The binder covers a stretch of a putative acetyltransferase from Pseudomonadota where greasy strand residues meet aromatic side chains from helices and several loops, one of them rich in acidic and polar residues. Structures and outcomes here are all computed, and no experiment has tested them.

Target: MTITLRHETPQDIDTIESVTASAFLNAEHTDHNEHLIVNALRNAGALTLSLVALDAQRIVGHASISSVIISSGDSGWYGLAPVSVVPDYQGRGIGSALVEQILSELKSLDAAGCVVLGDPAFYGRFGFVADDSLVLPGVPAEYFQALAFKGRVPVGDVEFHPAFSATN

Starting binder, 72 residues: NNSGLPVGESAPFKRSQRLMEELYRARMQGGSEELKERLLRQMEEVDKELSDDDREVIKYQYRAMQAMLQPH

The predicted pose of the binder on its target:
């Protein structure tokens, strides 16, 4: 099994939707709208990076990046969400490969940093650290993590793009 | 159930956020189904006290959190 990474193309849109829906299929107490978030970000021109992971010609994973607003006014910050790997391919390092590539591309875009909400045991390997200076309202501080590419993590509240409330 | 208070400042709003935090933590740490169901019921009760504007912010925050729960 050889995994390759590339940017999405217009021909991938329906498949990315299916991969996202599949990754969240068994998620508890969700509206199952996660696949709509990626579409809404794209339609708003807010999908800064969208990478697919392929096993041969089959898309098995996807990760997206959109800009976030920090109440401090600091610019150049991005949120990594959603990250999706189809169930059969989870636990094989595909999510790690997507994250590593995305962080490399963000640095090439001269980004100031990236935030993520998730498992510190997983994201800590890439240098993400929970930092009380940045707050995502409504989520536990120990799971909200930041990685600054330049300088220090800013102080403030973080707001993801409005598309994150997308519904049918 | 519209409130005259600024968005995000009511007691029910802050309670709803704390419940979302507890629910996220329970999901990440493998909490019992009973705990998760209790937290969801408490969130439903607090939702009745939210203004329309506060409810929309809570919905947004909850959906954003859900988009980040998937394993890699």
């Amino acid at each position: 099994m050889t995994i390759t990474l590339r940017h999405e193309t217009p021909q991938d849109i329906d498949t990315i939707e299916s991969v996202t829906a599949s990754a969240f299929l068994n998620a508890e107490h969700t509206d199952h709208n996660e696949h709509l978030i990626v579409n809404a970000l794209r339609n708003a021109g807010a999908l800064t990076l969208s990478l697919v992971a392929l096993d041969a010609q089959r898309i098995v994973g996807h990760a997206s990046i959109s800009s976030v607003i920090i109440s401090s006014g600091d610019s150049g910050w991005y949120g990594l969400a959603p990250v999706s790997v189809v169930p059969d391919y989870q636990g094989r390092g595909i999510g790690s490969a997507l994250v590593e590539q995305i962080l490399s591309e963000l640095k090439s875009l001269d980004a100031a940093g990236c935030v993520v909400l998730g498992d510190p045991a997983f994201y800590g390997r890439f240098g993400f650290v929970a930092d009380d200076s940045l707050v995502l309202p409504g989520v536990p501080a120990e799971y909200f993590q930041a990685l600054a590419f330049k300088g220090r993590v800013p102080v403030g509240d973080v707001e993801f793009h409005p598309a994150f409330s997308a519904t049918n | 159930n519209n409130s005259g208070l600024p968005v995000g400042e009511s007691a029910p709003f802050k309670r709803s956020q704390r419940l979302m935090e507890e629910l996220y933590r329970a999901r990440m740490q493998g909490g019992s189904e009973e705990l998760k169901e209790r937290l969801l019921r408490q969130m439903e009760e607090v939702d009745k006290e939210l203004s329309d504007d506060d409810r929309e912010v809570i919905k947004y925050q909850y959906r954003a959190m859900q988009a980040m729960l998937q394993p890699h």

The binder has three helices and a short tail. Each candidate carries mutations made on the parent, the best design so far, and is compared with it. The mutations come in pairs, so neither can take sole credit or blame.

Does the Q66M, P71N candidate gain or lose predicted affinity for the target?

Result: It gains, and becomes the parent. In helix 3, Q66 trades a hydrogen bond to the target's H29 backbone for methionine packing against T30. In the tail, P71 only grazes the target's Q90, whereas N71 rests against A23 and F24, hydrogen-bonds to A23, and pairs its backbone with V83 and V85. Unlike proline, asparagine has a backbone NH to donate, which may help anchor the tail.

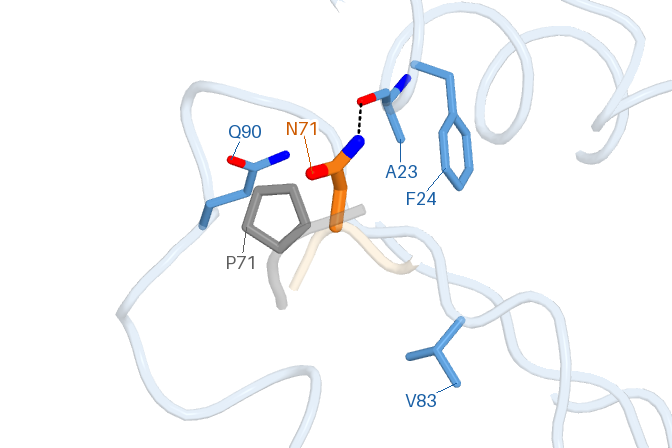
P71N beside target A23, F24, V83 and Q90, with the old side chain gray, the new one orange and target residues blue. Here and below, any dashes link polar atoms that lie close in one sampled model; a bond that most other predictions lack is treated as absent in the text.

Would E21P with N71D disrupt predicted binding?

Result: Yes, severely, and the parent stays. D71 gives up the tail's bonds to the target's A23, V83 and V85 and meets Y123 instead. P21 still touches the target's V139 and P140, but proline probably strains helix 1.

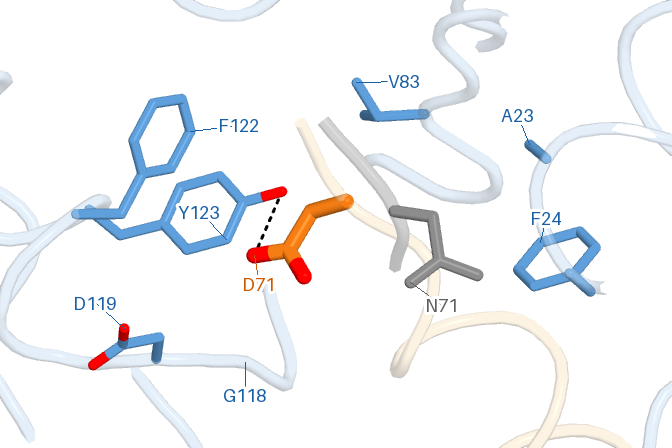
N71D with target A23, F24, V83, F122 and Y123.

Is the E33R, M68E candidate predicted to bind better than the parent, worse, or the same?

Result: Much worse. R33 removes a like-charge pairing with the target's E28 but finds no lasting partner. M68, in helix 3, lies among the target's A81, L117, L136, F160 and F164, while E68 keeps only A81 and L117. Placing a charge in such greasy surroundings is likely to be costly.

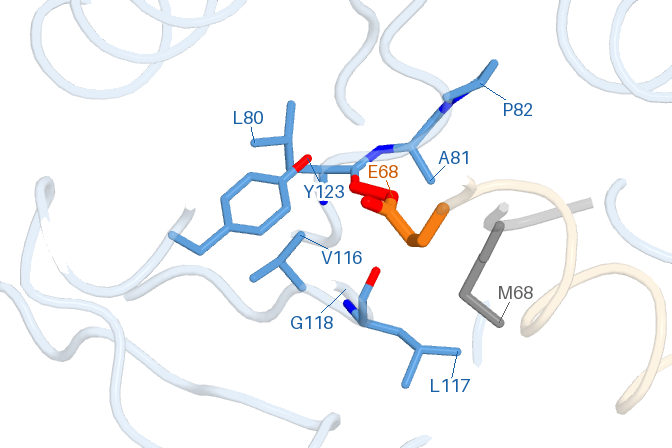
M68E with target L80, A81, V116 and L117.

True or false: with R63N and A64Q, the binder is expected to bind less well than the parent?

Result: False; it does about as well, and the parent is retained. In helix 3, N63 loses arginine's contact with the target's T167 but hydrogen-bonds to the S165 backbone. Q64 settles against the target's F164, which alanine only brushes, so losses and gains may cancel.

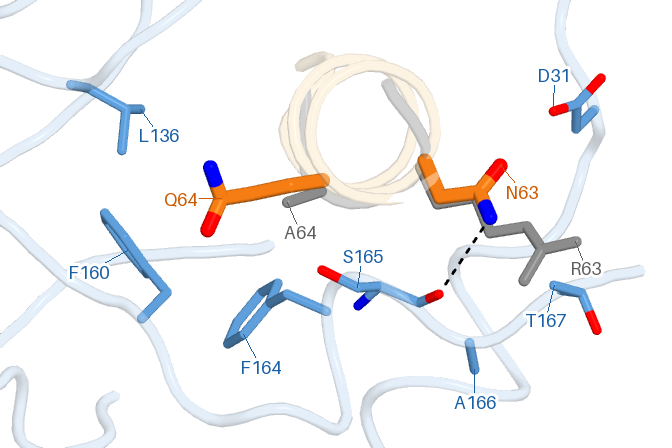
R63N and A64Q with target F160, F164, S165 and T167.

Do Y60H and A64V raise or lower the modelled affinity?

Result: They raise it, and this candidate becomes the parent. H60 keeps tyrosine's hydrogen bond to the target's F160 backbone, adds one to S165, and leans on P162. V64 reaches the target's F160 and F164 rings, plausibly filling space that alanine leaves empty. The binder's R63 also gains bonds to the backbone of that target segment.

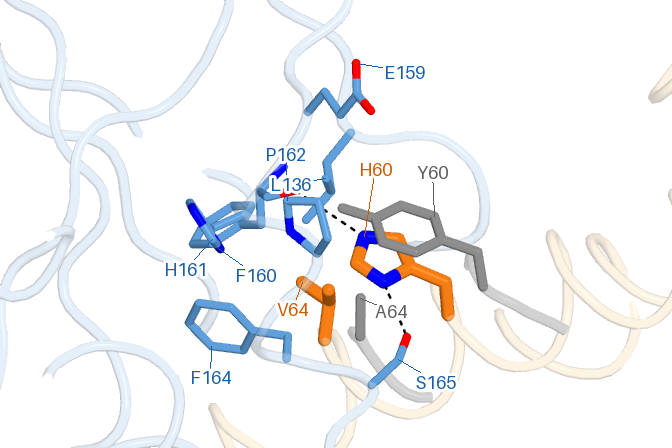
Y60H and A64V with target F160, P162, F164 and S165.

Would M28L with Q61L be expected to weaken binding?

Result: Yes, greatly. In helix 1, M28 spans the target's G118, D119 and Y143, while the shorter, branched leucine reaches only Y143. L61 touches the target's P137 just as glutamine does, so the contacts say little about its share of the loss.

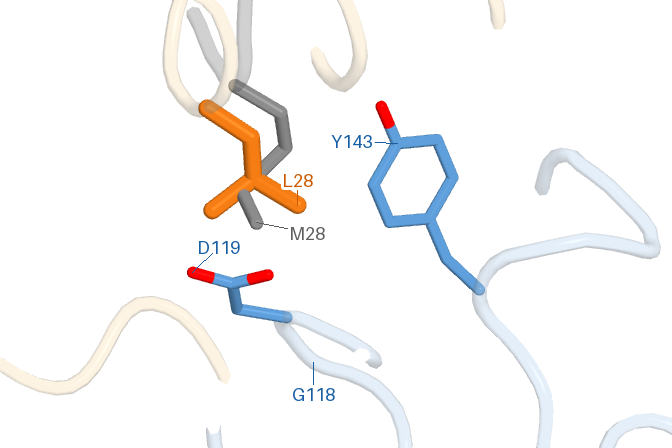
M28L with target G118, D119 and Y143.

Is predicted binding better, worse or the same with L40A and R63M?

Result: Worse. In helix 2, A40 is too short to keep leucine's contact with the target's H29. M63 lies against the target's E34 and S165, but cannot make arginine's salt bridge to D31 or its hydrogen bonds to the backbone of N33, F164, S165 and A166. Either loss could matter.

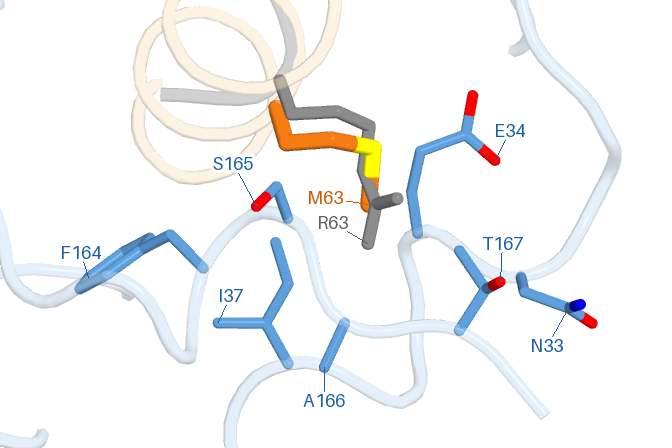
R63M with target N33, E34, F164, S165 and A166.

True or false: Y62M with L69E lowers the predicted affinity?

Result: True. Y62, in helix 3, hydrogen-bonds to the target's H29 backbone, and methionine holds on to nothing there. In the tail, E69 sits more closely against the target's F24 than leucine does, but a carboxylate is a poor match for an aromatic face.

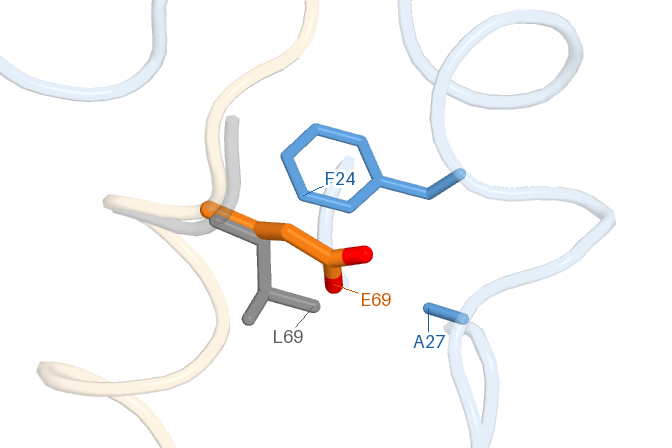
L69E with target F24 and A27.

Does the M66K, Q70R candidate gain or lose computed affinity?

Result: It loses. K66 forms a salt bridge with the target's D31 in place of methionine's packing against T30, and R70 drops glutamine's contact with D119. The binder's Y62 and M65 also lose their hold on the target's H29 and L117. The new charge pair apparently cannot make up for all this.

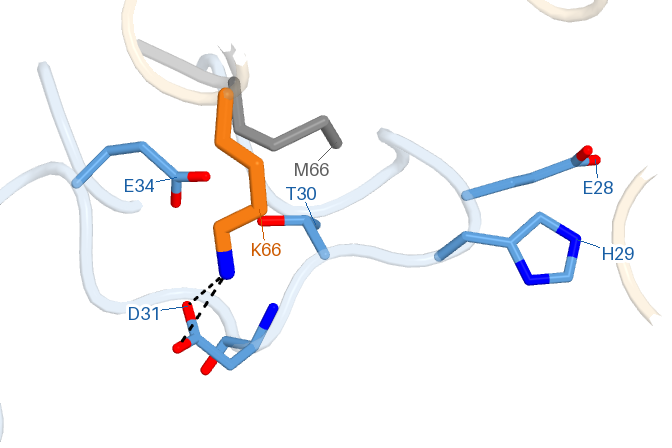
M66K with target H29, T30 and D31.

Would R63K with L69Y disrupt modelled binding?

Result: No, it looks undisturbed, and the parent stays. Lysine preserves the salt bridge to the target's D31, the packing against F164 and S165, and the backbone bond to A166, so it seems a fair substitute. Y69 adds only a firmer touch on the target's A27.

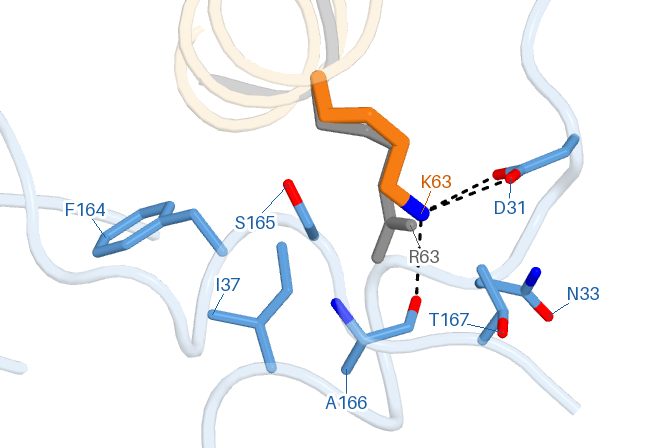
R63K with target D31, F164, S165 and A166.

Is the R63T, M68Y candidate predicted to be better than the parent, worse, or the same?

Result: Far worse. T63 touches the target's I37 and F164 but loses arginine's polar bonds. Y68 extends beyond methionine to the target's L80 and V116, while the binder's H60, M65 and M66 all lose packing. The rigid ring may be pushing helix 3 out of place.

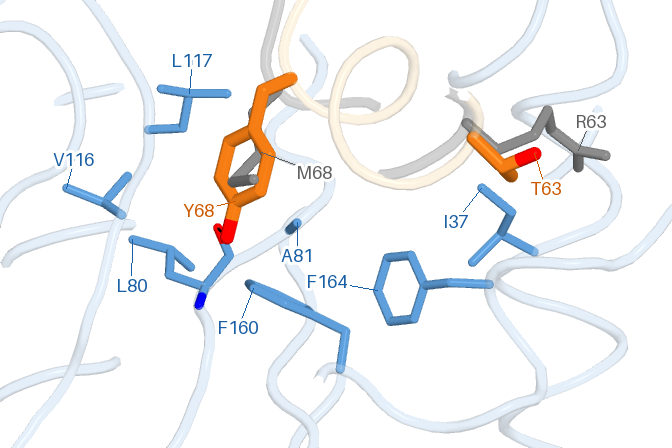
M68Y and R63T with target I37, L80, V116, L117 and F164.

True or false: K36N with M68W reduces the expected affinity?

Result: True, and by a lot. In helix 2, N36 loses lysine's salt bridge to the target's E28 and its contact with H29. W68 reaches the target's L80, V115 and V116, but the binder's Y62 and R63 lose their bonds to H29 and D31. As with tyrosine, bulk here seems to cost contacts elsewhere.

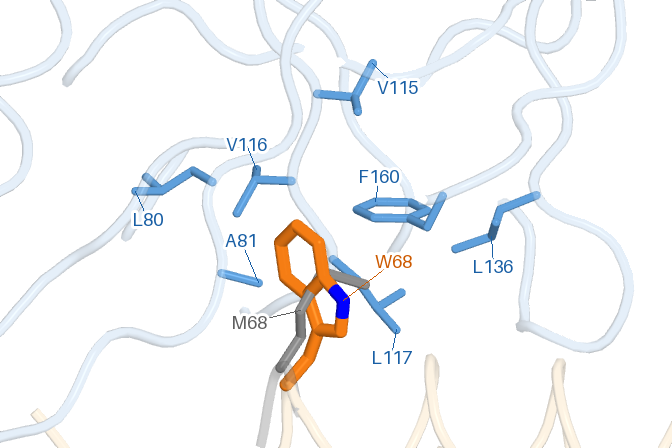
M68W with target L80, V115, V116, L117 and F160.

Does predicted affinity rise or fall with E21M and Q61F?

Result: It falls steeply. In the parent, E21 lies along the target's G138, V139 and P140, and Q61 rests on P137, so both mutations face the same loop. The candidate cannot be placed reliably on the target, which leaves no new contacts to explain the drop.

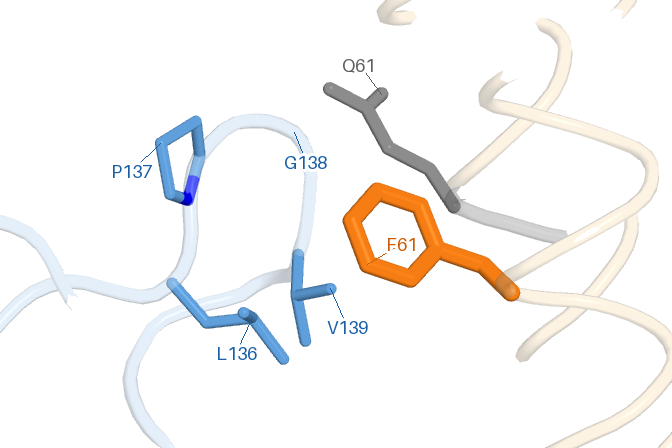
Q61F with target L136, P137, G138 and V139.

Would Y24F with M68G be expected to disrupt binding?

Result: No, it looks about the same, and the parent is kept. The binder's F24, in helix 1, retains tyrosine's contacts with the target's L117, P140 and Y143, suggesting that the hydroxyl is dispensable. G68 only skims the target's L117 and G118. Vacating methionine's space appears easier to tolerate than crowding it or adding a charge.

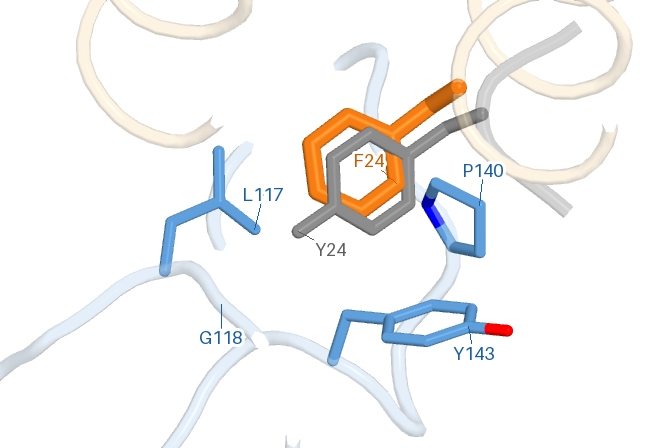
Y24F with target L117, G118, P140 and Y143.

Is modelled binding better, worse or the same with Q17K and R27K?

Result: Worse. Both positions lie in helix 1. K17 adds the target's P137 to glutamine's contact with G138. K27 replaces arginine's salt bridge to the target's E28 with a hydrogen bond to its backbone, and that lost charge pair is a plausible cause.

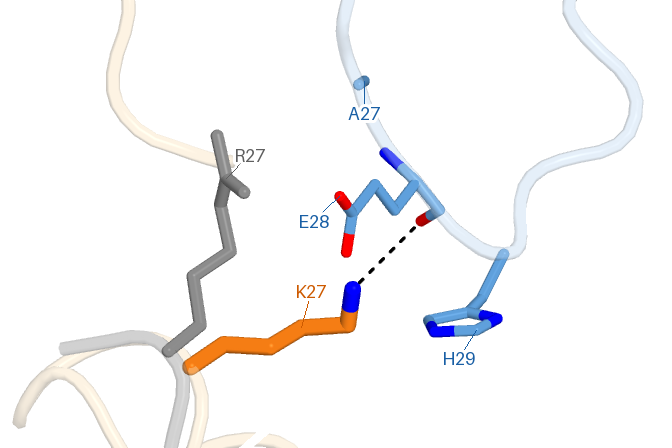
R27K with target A27, E28 and H29.

True or false: with Q17H and R63N, the binder is predicted to bind less well than the parent?

Result: False; it does about as well, without replacing the parent. H17 touches the target's P137 and G138. N63 keeps only a hydrogen bond to the target's F164 backbone, so the salt bridge to D31 looks optional.

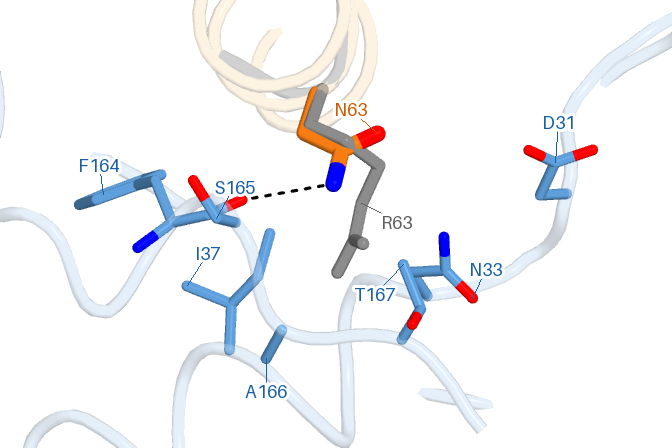
R63N with target D31, N33, F164 and S165.

Does the E21D, V64L candidate gain or lose predicted affinity?

Result: It loses heavily. The shorter D21 keeps the target's P140 but no longer reaches G138 or V139. L64 adds the target's L136, while the binder's H60 loses its hold on F160 and P162. Leucine may fit less well than valine, though the loss at position 21 could be enough.

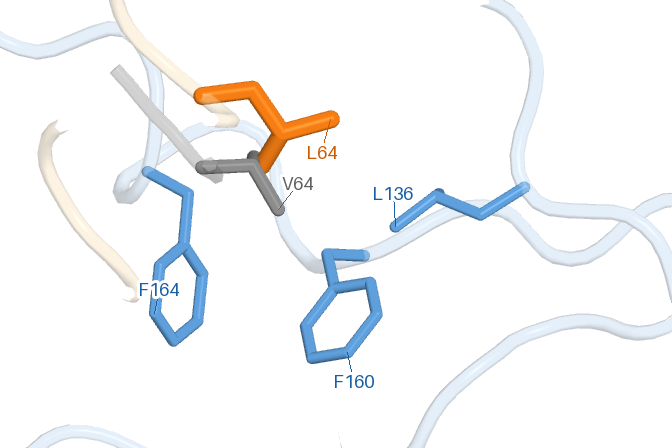
V64L with target L136, F160 and F164.

The best design overall carries Y60H, A64V, Q66M and P71N. It is predicted to bind far better than the start, with a confidently modelled interface.

Final binder: NNSGLPVGESAPFKRSQRLMEELYRARMQGGSEELKERLLRQMEEVDKELSDDDREVIKHQYRVMMAMLQNH

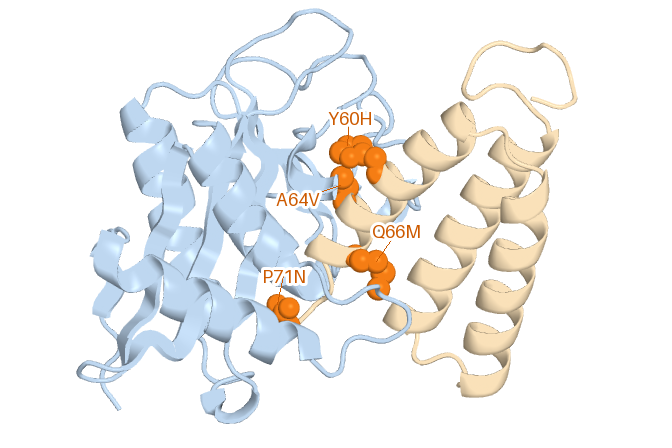
The whole final complex, with the target pale blue, the binder pale orange and the side chains that differ from the start as orange spheres.

The predictions favor a binder that lays helix 3 across the target's greasy L117, F160 and F164, with valine at 64 and methionine at 65 and 68. Histidine at 60 ties into the target's F160 to S165 segment, methionine at 66 meets T30, and asparagine at 71 holds the tail near A23 and V85. Position 63 does well with a hydrogen-bonding arginine, lysine or asparagine, while candidates with methionine or threonine fare worse.

On helix 1, they favor an aromatic ring at 24 against the target's P140 and Y143, with M28 beside it. They also favor keeping the binder's E21 and Q61 against the target's P137 to P140 loop, since every candidate that changes either drops sharply. The target's E28 and H29 appear best served by the binder's R27, K36, L40 and Y62.

With the caution that every mutation has a partner, the predictions argue against an acid or large ring at 68, an acid at 71, and proline within helix 1. Extra contacts at one position are no sure gain when its neighbors lose theirs.